# A nanobody against the heme-degrading monooxygenase HmoA

The nanobody covered a surface of HmoA, a heme-degrading monooxygenase from Actinomycetes, where a helical stretch lies beside β-strands and their adjoining loops. Structures and outcomes alike were computed, and none was measured in an assay.

Target sequence: MTVFVTVAAKVKPGSGPGFEEAFAKVSATVKGTPGHVSDRLLRDGSDADRFVLLGTWESEEKFRAWEDAPVHREMTVPFREFWAGPVERTIYHLAVDGADAPGAGR

Starting nanobody: QVQLVESGGGLVQPGGSLRLSCVDSRSTLDAYTVNWYRQAPGKERELVAALTPSGKTKYADSVKGRFTISRDNAKNTVYLQMRDLKPEDTAVYYCNLISRWNPGYDPWGQGTQVTVSS

Backbone model:
Amino acid sequence: MTVFVTVAAKVKPGSGPGFEEAFAKVSATVKGTPGHVSDRLLRDGSDADRFVLLGTWESEEKFRAWEDAPVHREMTVPFREFWAGPVERTIYHLAVDGADAPGAGR
Amino acid sequence: QVQLVESGGGLVQPGGSLRLSCVDSRSTLDAYTVNWYRQAPGKERELVAALTPSGKTKYADSVKGRFTISRDNAKNTVYLQMRDLKPEDTAVYYCNLISRWNPGYDPWGQGTQVTVSS
């Protein structure tokens, strides 16, 4: 079952552009990982130093296999210098797709 | 801020059992490697047990077969079940979280005292 994964964190003040470059590097290396579908980096509209990495995976099992693998540590090294606090990871399962909801009528 | 709260310690006789709990009200614990450490007076802090996000475990040789680490995701709680306790298990026990995404940033709790005395 497709899952949406968020990784939310604050980065060091003024380091947003560098973090965006780091994301591009990590995203490039994650491409092709079994189960990886896509990822995006979101900047908080009210806090330029706060970001959310939004990933889509074919299943929770495939995401957790990657997250717990030794290679995950190597792939995510580019992020390490940027974190300014706790990093929160959350796995979401699709409950309702608004396009498919009852009464959506399109 | 991350706030780790350990609980479940106490005074117990040799051969007894205790179950320690580690809760973080602000984070999903399944995203972390959860470690239990202990520190006896005058000694260095030592790793006792670890549980990875995928459920893999590691134990210190001195506690293998007696201690079990587990996680209850519904309660967002990690447990250290301690059985056949010995006087040398007397220590302050701490849980510690290591993020797969920012290793080494996570703070330590204040710990819970376990005293094994005849």

Numbering runs sequentially along each chain and follows no antibody scheme. Each variant was built on the working design, the best one so far, and compared with it.

## D30W+W101V+Y105W

In the starting binder, Asp30 of CDR1 formed salt bridges with target Arg64 and Arg89. In CDR3, Tyr105 rested on target Pro86, while Trp101 sat among target Val7, Phe63, Trp66, His72, Thr76, Phe79, Val87 and Arg89 and hydrogen-bonded to Glu67.

Think of D30W+W101V+Y105W as a large downgrade to predicted binding. The variant could not be placed reliably on the target. Valine was probably too small for the tryptophan's pocket, though removing the aspartate's charge may also have hurt.

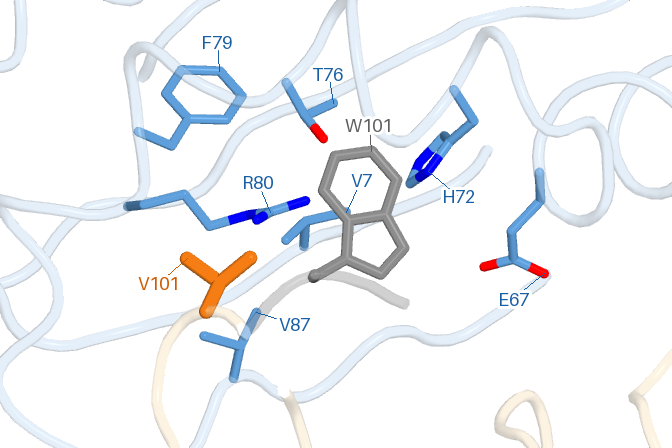
W101V laid onto the earlier pose, with the old side chain gray, the new one orange, and target residues including Val7, His72 and Phe79 blue. Only one of the repeated predictions is pictured each time, with dashes for its possible hydrogen bonds; some don't hold up in repeat predictions, and the text doesn't count them.

## T52K+P53T+R100T

In CDR2, Thr52 grazed target Asp68, and Pro53 grazed target Arg64, Glu67 and Asp68. Arg100 of CDR3 hydrogen-bonded to the target backbone at Glu67 and Ala69.

Modeling suggested that, upon T52K+P53T+R100T, the binder gained affinity, and this became the working design. Lys52 lay against target Asp68, Thr53 hydrogen-bonded to target Arg64, Glu67 and Asp68, and Thr100 bonded to target Glu67 and His72. Unlike proline, threonine can donate hydrogen bonds, which plausibly suited this acidic patch, but the three replacements share the credit.

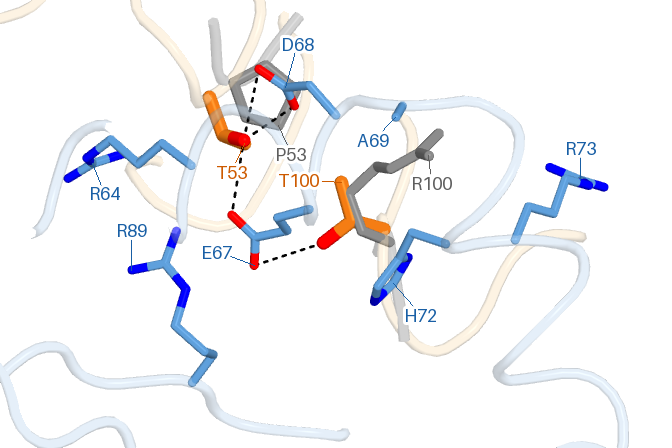
R100T and P53T near target Arg64, Glu67, Asp68 and His72.

## A31L+T53K+W101F

Ala31 of CDR1 touched target Arg89, while the binder's Thr53 made its new hydrogen bonds and Trp101 filled the pocket.

As far as predicted binding went, A31L+T53K+W101F was strongly detrimental. No dependable pose emerged. Phenylalanine is smaller than tryptophan and lacks its ring NH, and the longer side chains at binder positions 31 and 53 may have crowded the interface.

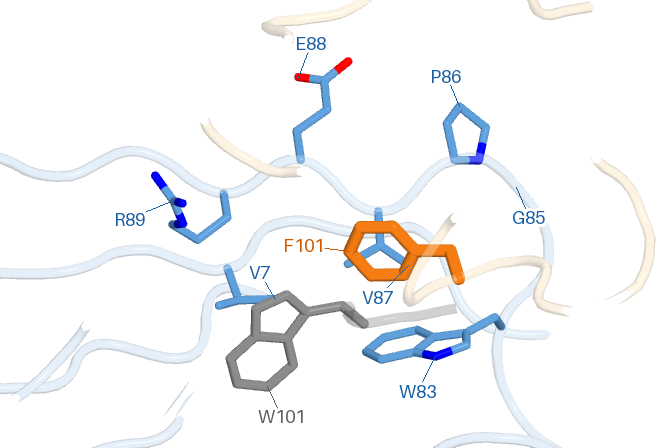
W101F laid onto the earlier pose, near target Val7, Trp83, Val87 and Arg89.

## K52T+T53A

The binder's Lys52 leaned on target Asp68, and its Thr53 bonded to the same helical patch.

With K52T+T53A installed, the nanobody was predicted to be a far inferior binder. The restored Thr52 made no lasting contact, Ala53 only brushed target Arg64 and Asp68, and binder Thr100 lost its bond to target Glu67. Since Thr100 itself was retained, the result suggests that the CDR2 pair mattered in its own right.

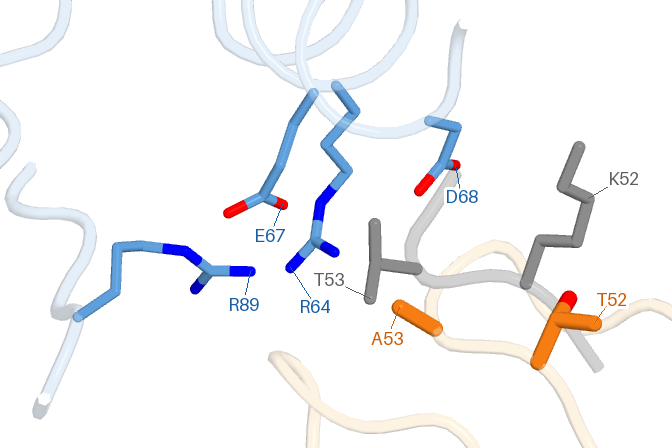
T53A and K52T near target Arg64, Glu67 and Asp68.

## T28N+N102D

Thr28 of CDR1 had no stable contact, and Asn102 of CDR3 rested against target Trp83.

The T28N+N102D variant was a keeper, predicted to bind better, and became the working design. Asn28 grazed target Arg89, and Asp102 touched target Val87 as well as Trp83, although binder Thr100 lost its bond to target Glu67. Added negative charge may have suited a surface bearing several arginines, but these small contact changes do not clearly explain the gain.

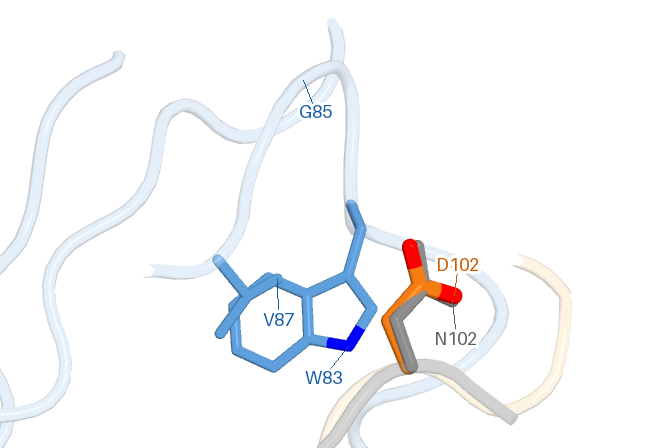
N102D near target Trp83, Gly85 and Val87.

## N28D+W101T

The binder's Asn28 lay at the margin by target Arg89, whereas its Trp101 reached into the pocket and bonded to target Glu67 and Trp83.

The N28D+W101T variant lost much of its predicted affinity, and its placement was uncertain. A small polar threonine would leave most of that largely hydrophobic pocket empty, which seems a likelier cause than the peripheral replacement.

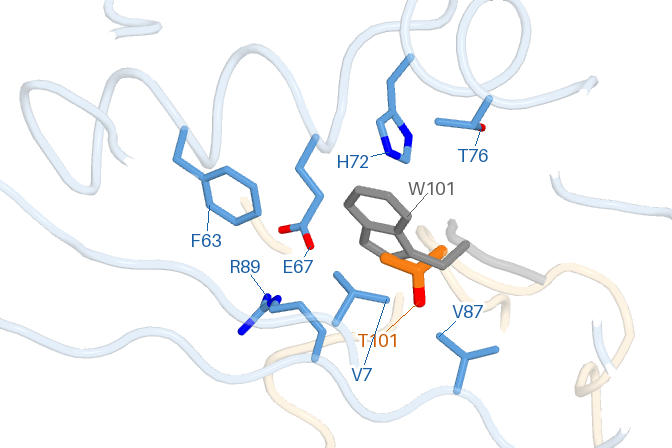
W101T with target Val7, Phe63, Glu67 and His72.

## A31F+W101M

Binder Ala31 sat against target Arg89, and the neighbors of binder Trp101 included the target's aromatic Phe63, Trp66 and Phe79.

Think of A31F+W101M as a severe downgrade in modeled binding. Phe31 touched target Val87 and Arg89. Met101 still reached target Val7, His72, Thr76 and Phe79, but lost Phe63, Trp66, Val87 and both hydrogen bonds. A flexible hydrophobic chain apparently could not stand in for the broad indole ring, although Phe31 may share the blame.

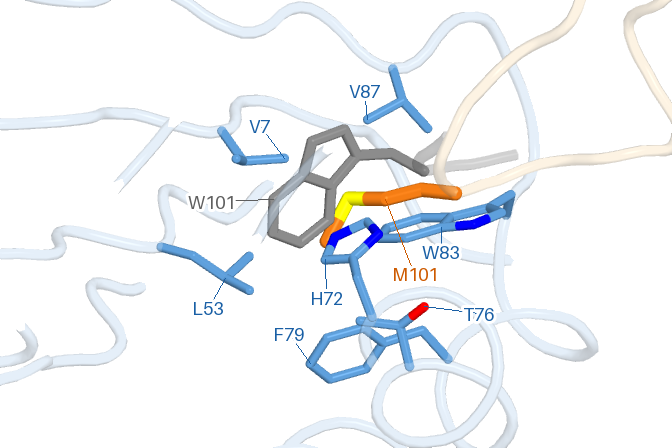
W101M among target Val7, His72, Thr76 and Phe79.

## N28A+S54D+W101F

Ser54 of CDR2 touched target Arg64 and hydrogen-bonded to Asp68. The binder's Asn28 skimmed target Arg89, and its Trp101 occupied the pocket.

Modeling suggested that, upon N28A+S54D+W101F, the binder lost a great deal of affinity. No trustworthy pose was found, as with the earlier phenylalanine variant. Besides weakening the pocket contact, the replacements would presumably have set a carboxylate beside target Asp68.

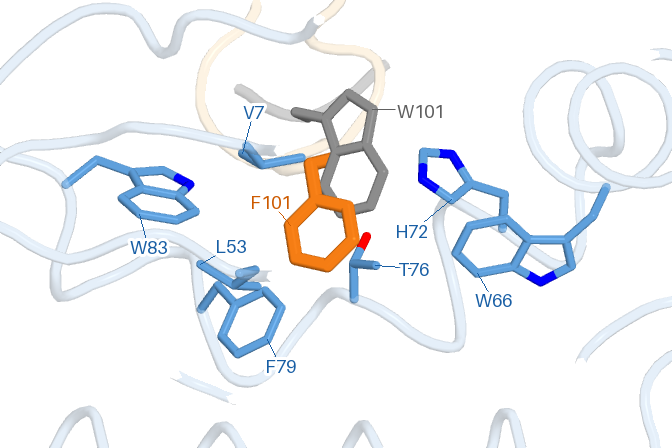
W101F with target Val7, Trp66, His72 and Phe79.

## A31M+K52E+D102Y

Binder Ala31 contacted target Arg89, Lys52 met target Asp68, and Asp102 lay on target Trp83 and Val87.

For predicted binding, A31M+K52E+D102Y was very detrimental. Met31 spread across target Val87, Glu88 and Arg89, and Tyr102 kept the aspartate's partners. Glu52, however, put a negative charge close to target Asp68, and that repulsion is the most plausible cause.

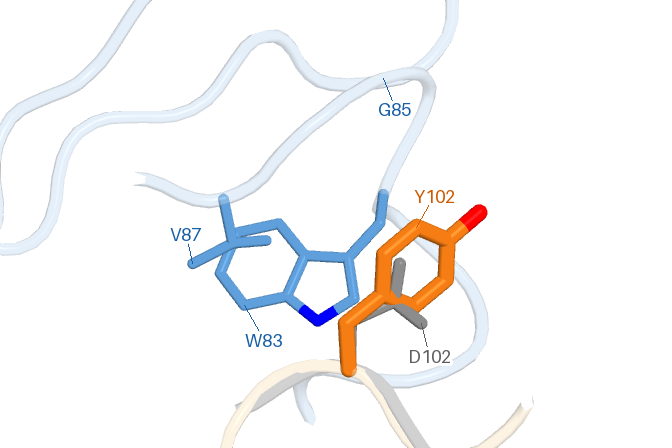
D102Y near target Trp83, Gly85 and Val87.

## I98E+D102F+P103L

Within CDR3, Ile98 had no regular partner, Asp102 touched target Trp83 and Val87, and Pro103 rested on target Arg80.

With I98E+D102F+P103L installed, the nanobody was expected to be an inferior binder. Glu98 found no partner, Phe102 added target Pro86, and Leu103 stayed on target Arg80. The contacts do not explain the loss, though the loop may have missed the proline's rigidity or the aspartate's charge.

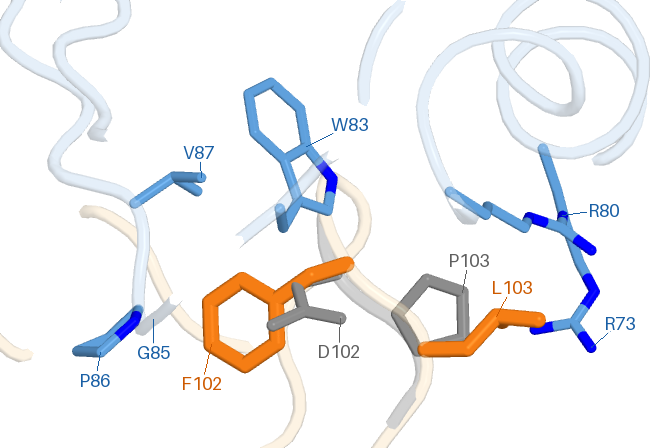
D102F and P103L near target Arg80, Trp83, Pro86 and Val87.

## T53D+S54M

Together, the binder's Thr53 and Ser54 hydrogen-bonded to target Arg64, Glu67 and Asp68.

The T53D+S54M variant was one to drop, predicted to bind far worse. Asp53 gained a salt bridge to target Arg64 but also sat near Glu67, and Met54 touched only target Arg64. The new ion pair apparently could not repay the repulsion and the lost hydrogen bonds.

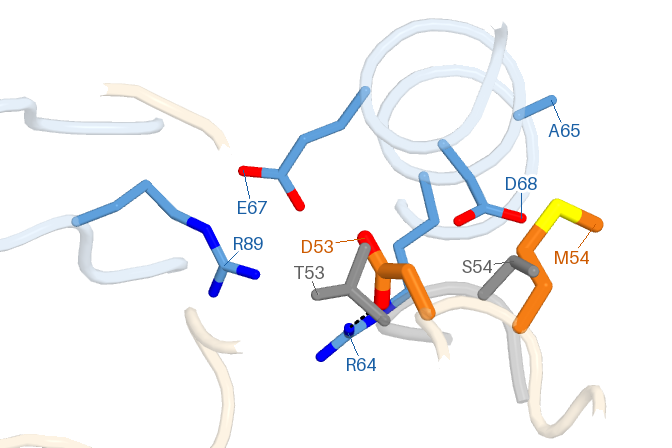
T53D and S54M near target Arg64, Glu67 and Asp68.

## N28W+K52N+S54Y

Binder Asn28 lightly touched target Arg89, while Lys52 and Ser54 of CDR2 both engaged target Asp68.

The N28W+K52N+S54Y variant lost computed affinity heavily. Trp28 reached target Val87 and Glu88, Asn52 bonded to target Asp68, and Tyr54 contacted target Glu61, Arg64 and Ala65. Meanwhile, binder Thr53 lost bonds to target Glu67 and Asp68, suggesting that the bulky tyrosine had shifted CDR2.

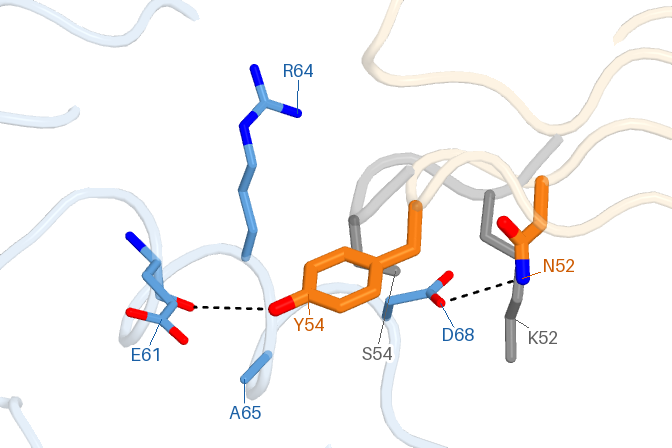
S54Y and K52N near target Glu61, Arg64, Ala65 and Asp68.

## S54V+I98F+D102G

The binder's Ser54 bonded to target Asp68, its Ile98 had no steady partner, and its Asp102 touched target Trp83 and Val87.

Think of S54V+I98F+D102G as a major downgrade to expected binding. Val54 stayed against target Arg64 and Asp68 without hydrogen bonds, and Phe98 met target Arg73. Gly102 made a backbone bond to target Arg80, which binder Pro103 no longer touched. Losing the serine hydroxyl and loosening CDR3 could both have contributed.

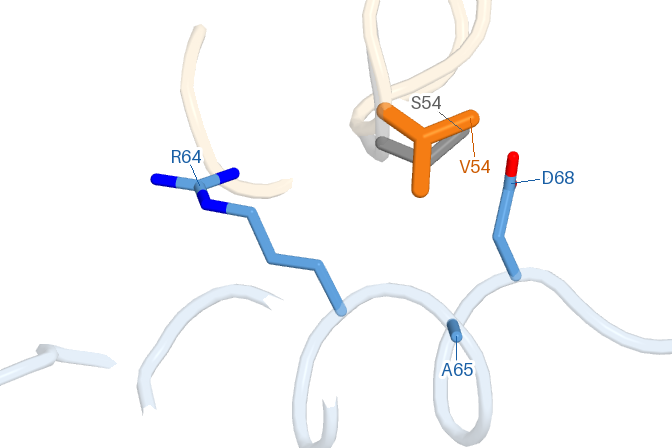
S54V near target Arg64, Ala65 and Asp68.

## D30T+K52R+D102S

Binder Asp30 bridged target Arg64 and Arg89, Lys52 touched target Asp68, and Asp102 lay against target Trp83 and Val87.

Modeling suggested that, upon D30T+K52R+D102S, affinity fell steeply. Arg52 still engaged target Asp68, and Ser102 contacted target Pro86 and Val87. Thr30 made only a backbone bond to target Arg64, and binder Ala31 left target Arg89. The loss of both salt bridges was probably the main cost.

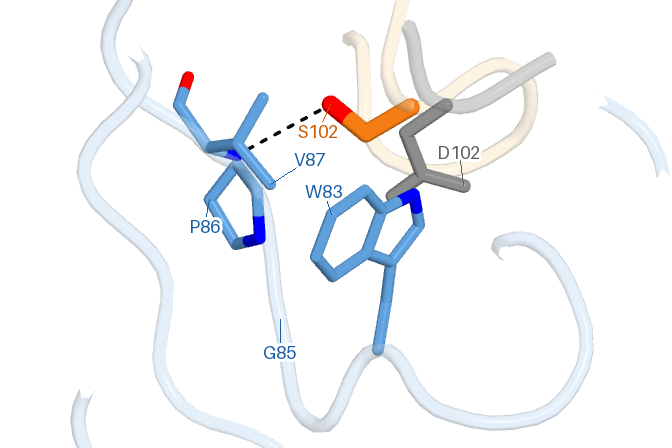
D102S near target Trp83, Pro86 and Val87.

## D30E+A31P+S54G

In the binder, Asp30 paired with target Arg64 and Arg89, Ala31 touched the latter, and Ser54 bonded to target Asp68.

As far as modeled binding went, D30E+A31P+S54G was highly detrimental. Glu30 kept both salt bridges but not the backbone bond to target Arg89, which Pro31 still touched. Gly54 retained only a backbone bond to target Asp68. Charge pairing alone seemed insufficient, so loop geometry or the serine hydroxyl probably mattered too.

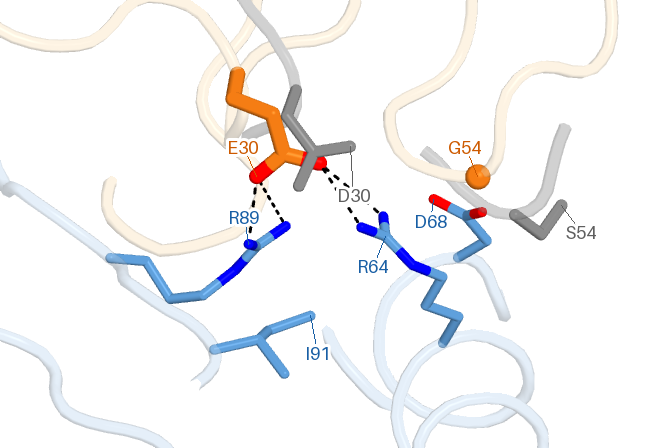
D30E and S54G near target Arg64, Asp68 and Arg89.

## T33I+I98E+D106S

Thr33 of CDR1 had no persistent target contact, and neither did Ile98 or Asp106 of CDR3.

With T33I+I98E+D106S installed, the nanobody was predicted to be a superior binder and became the working design. Ile33 just brushed target Arg73, and the other two still had no steady partners, so direct contacts hardly explain the gain. The replacements may have helped position the loops. I98E had also appeared in a losing variant, which shows how little a combined result says about one member.

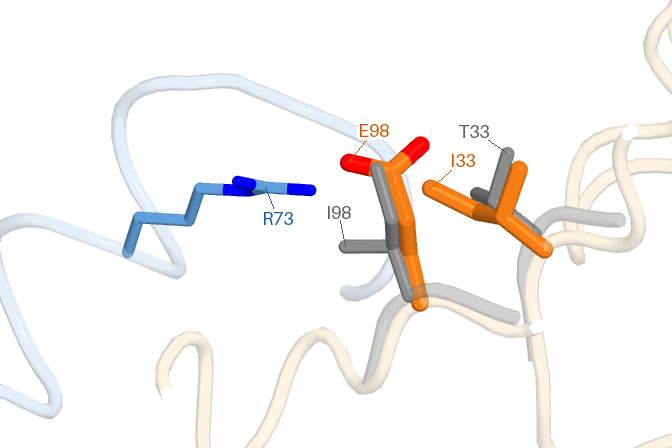
T33I and I98E with target Arg73.

## T53L+D102F+P103L

Binder Thr53 now hydrogen-bonded to target Arg64 and Glu67, Asp102 touched target Trp83, and Pro103 touched target Arg80.

The T53L+D102F+P103L variant was a discard, with far weaker predicted binding. Leu53 made backbone bonds to target Arg64 and Asp68 but lay against Glu67 without bonding to it. Phe102 added target Gly85, and Leu103 added target Arg73, which also formed a salt bridge with binder Glu98. These additions apparently could not offset losing the hydroxyl, the aspartate and the proline.

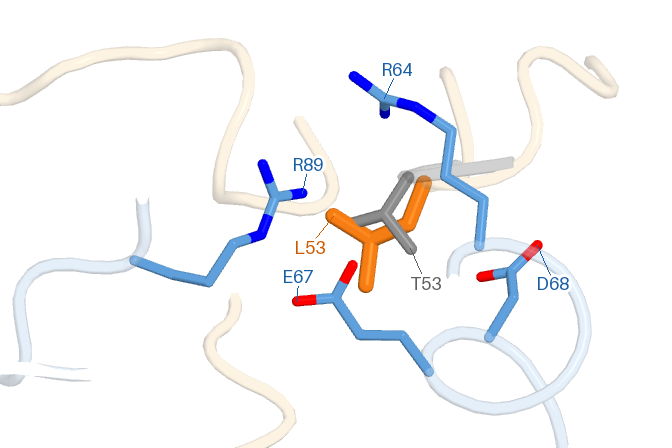
T53L near target Arg64, Glu67 and Asp68.

## S27R+T53L+D102N

Ser27 of CDR1 had no consistent contact, binder Thr53 bonded to target Arg64 and Glu67, and binder Asp102 rested on target Trp83.

The S27R+T53L+D102N variant lost predicted affinity and was set aside. Arg27 reached target Pro86, Asn102 kept target Trp83, and Leu53 again met target Glu67 without a hydrogen bond. Both leucine variants thus put a nonpolar group against a carboxylate, a likely penalty, but both also removed binder Asp102, so the causes cannot be separated.

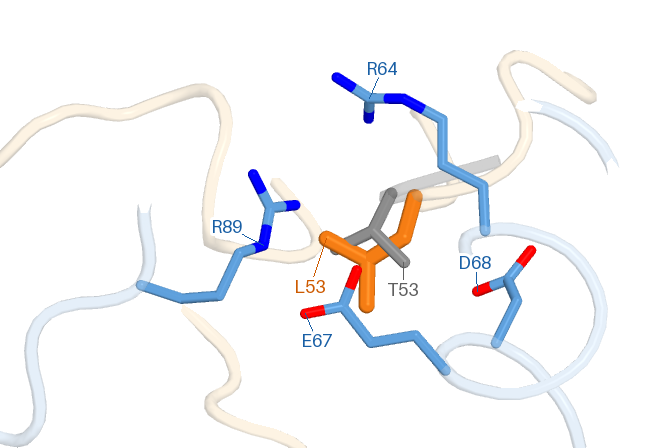
T53L with target Arg64, Glu67, Asp68 and Arg89.

## The final design: T28N+T33I+T52K+P53T+I98E+R100T+N102D+D106S

The best design combined T52K+P53T+R100T, T28N+N102D and T33I+I98E+D106S. It was predicted to bind far better than the starting nanobody, and its interface was modeled with confidence.

Final sequence: QVQLVESGGGLVQPGGSLRLSCVDSRSNLDAYIVNWYRQAPGKERELVAALKTSGKTKYADSVKGRFTISRDNAKNTVYLQMRDLKPEDTAVYYCNLESTWDPGYSPWGQGTQVTVSS

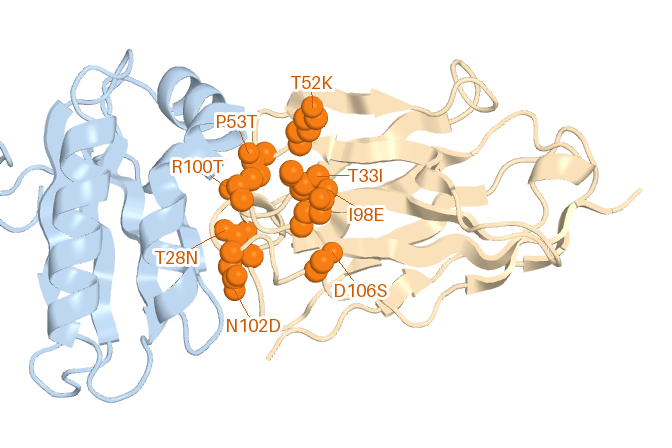
The whole final complex, with the target pale blue, the binder pale orange, and side chains that differ from the start as orange spheres.

Above all, the predictions favored tryptophan at binder position 101, filling the pocket lined by target Val7, Phe63, Trp66, His72, Thr76 and Val87 while bonding to Glu67. Every variant that replaced it fared far worse, although none changed it alone.

Around that anchor, they favored a binder with Asp30 between target Arg64 and Arg89 and a small Ala31 beside it. CDR2 did best with Lys52, Thr53 and Ser54, offering a positive charge and small hydroxyl side chains to target Glu67 and Asp68. CDR3 did best with Thr100 by target His72, Asp102 on target Trp83 and Pro103 on target Arg80.

The predictions argued against acidic residues at binder positions 52 to 54, loss of the hydroxyls at 53 and 54, and bulky replacements at 31, 102 or 103. Extra contacts at the rim repeatedly failed to rescue variants that disturbed the pocket or the polar bonds around it.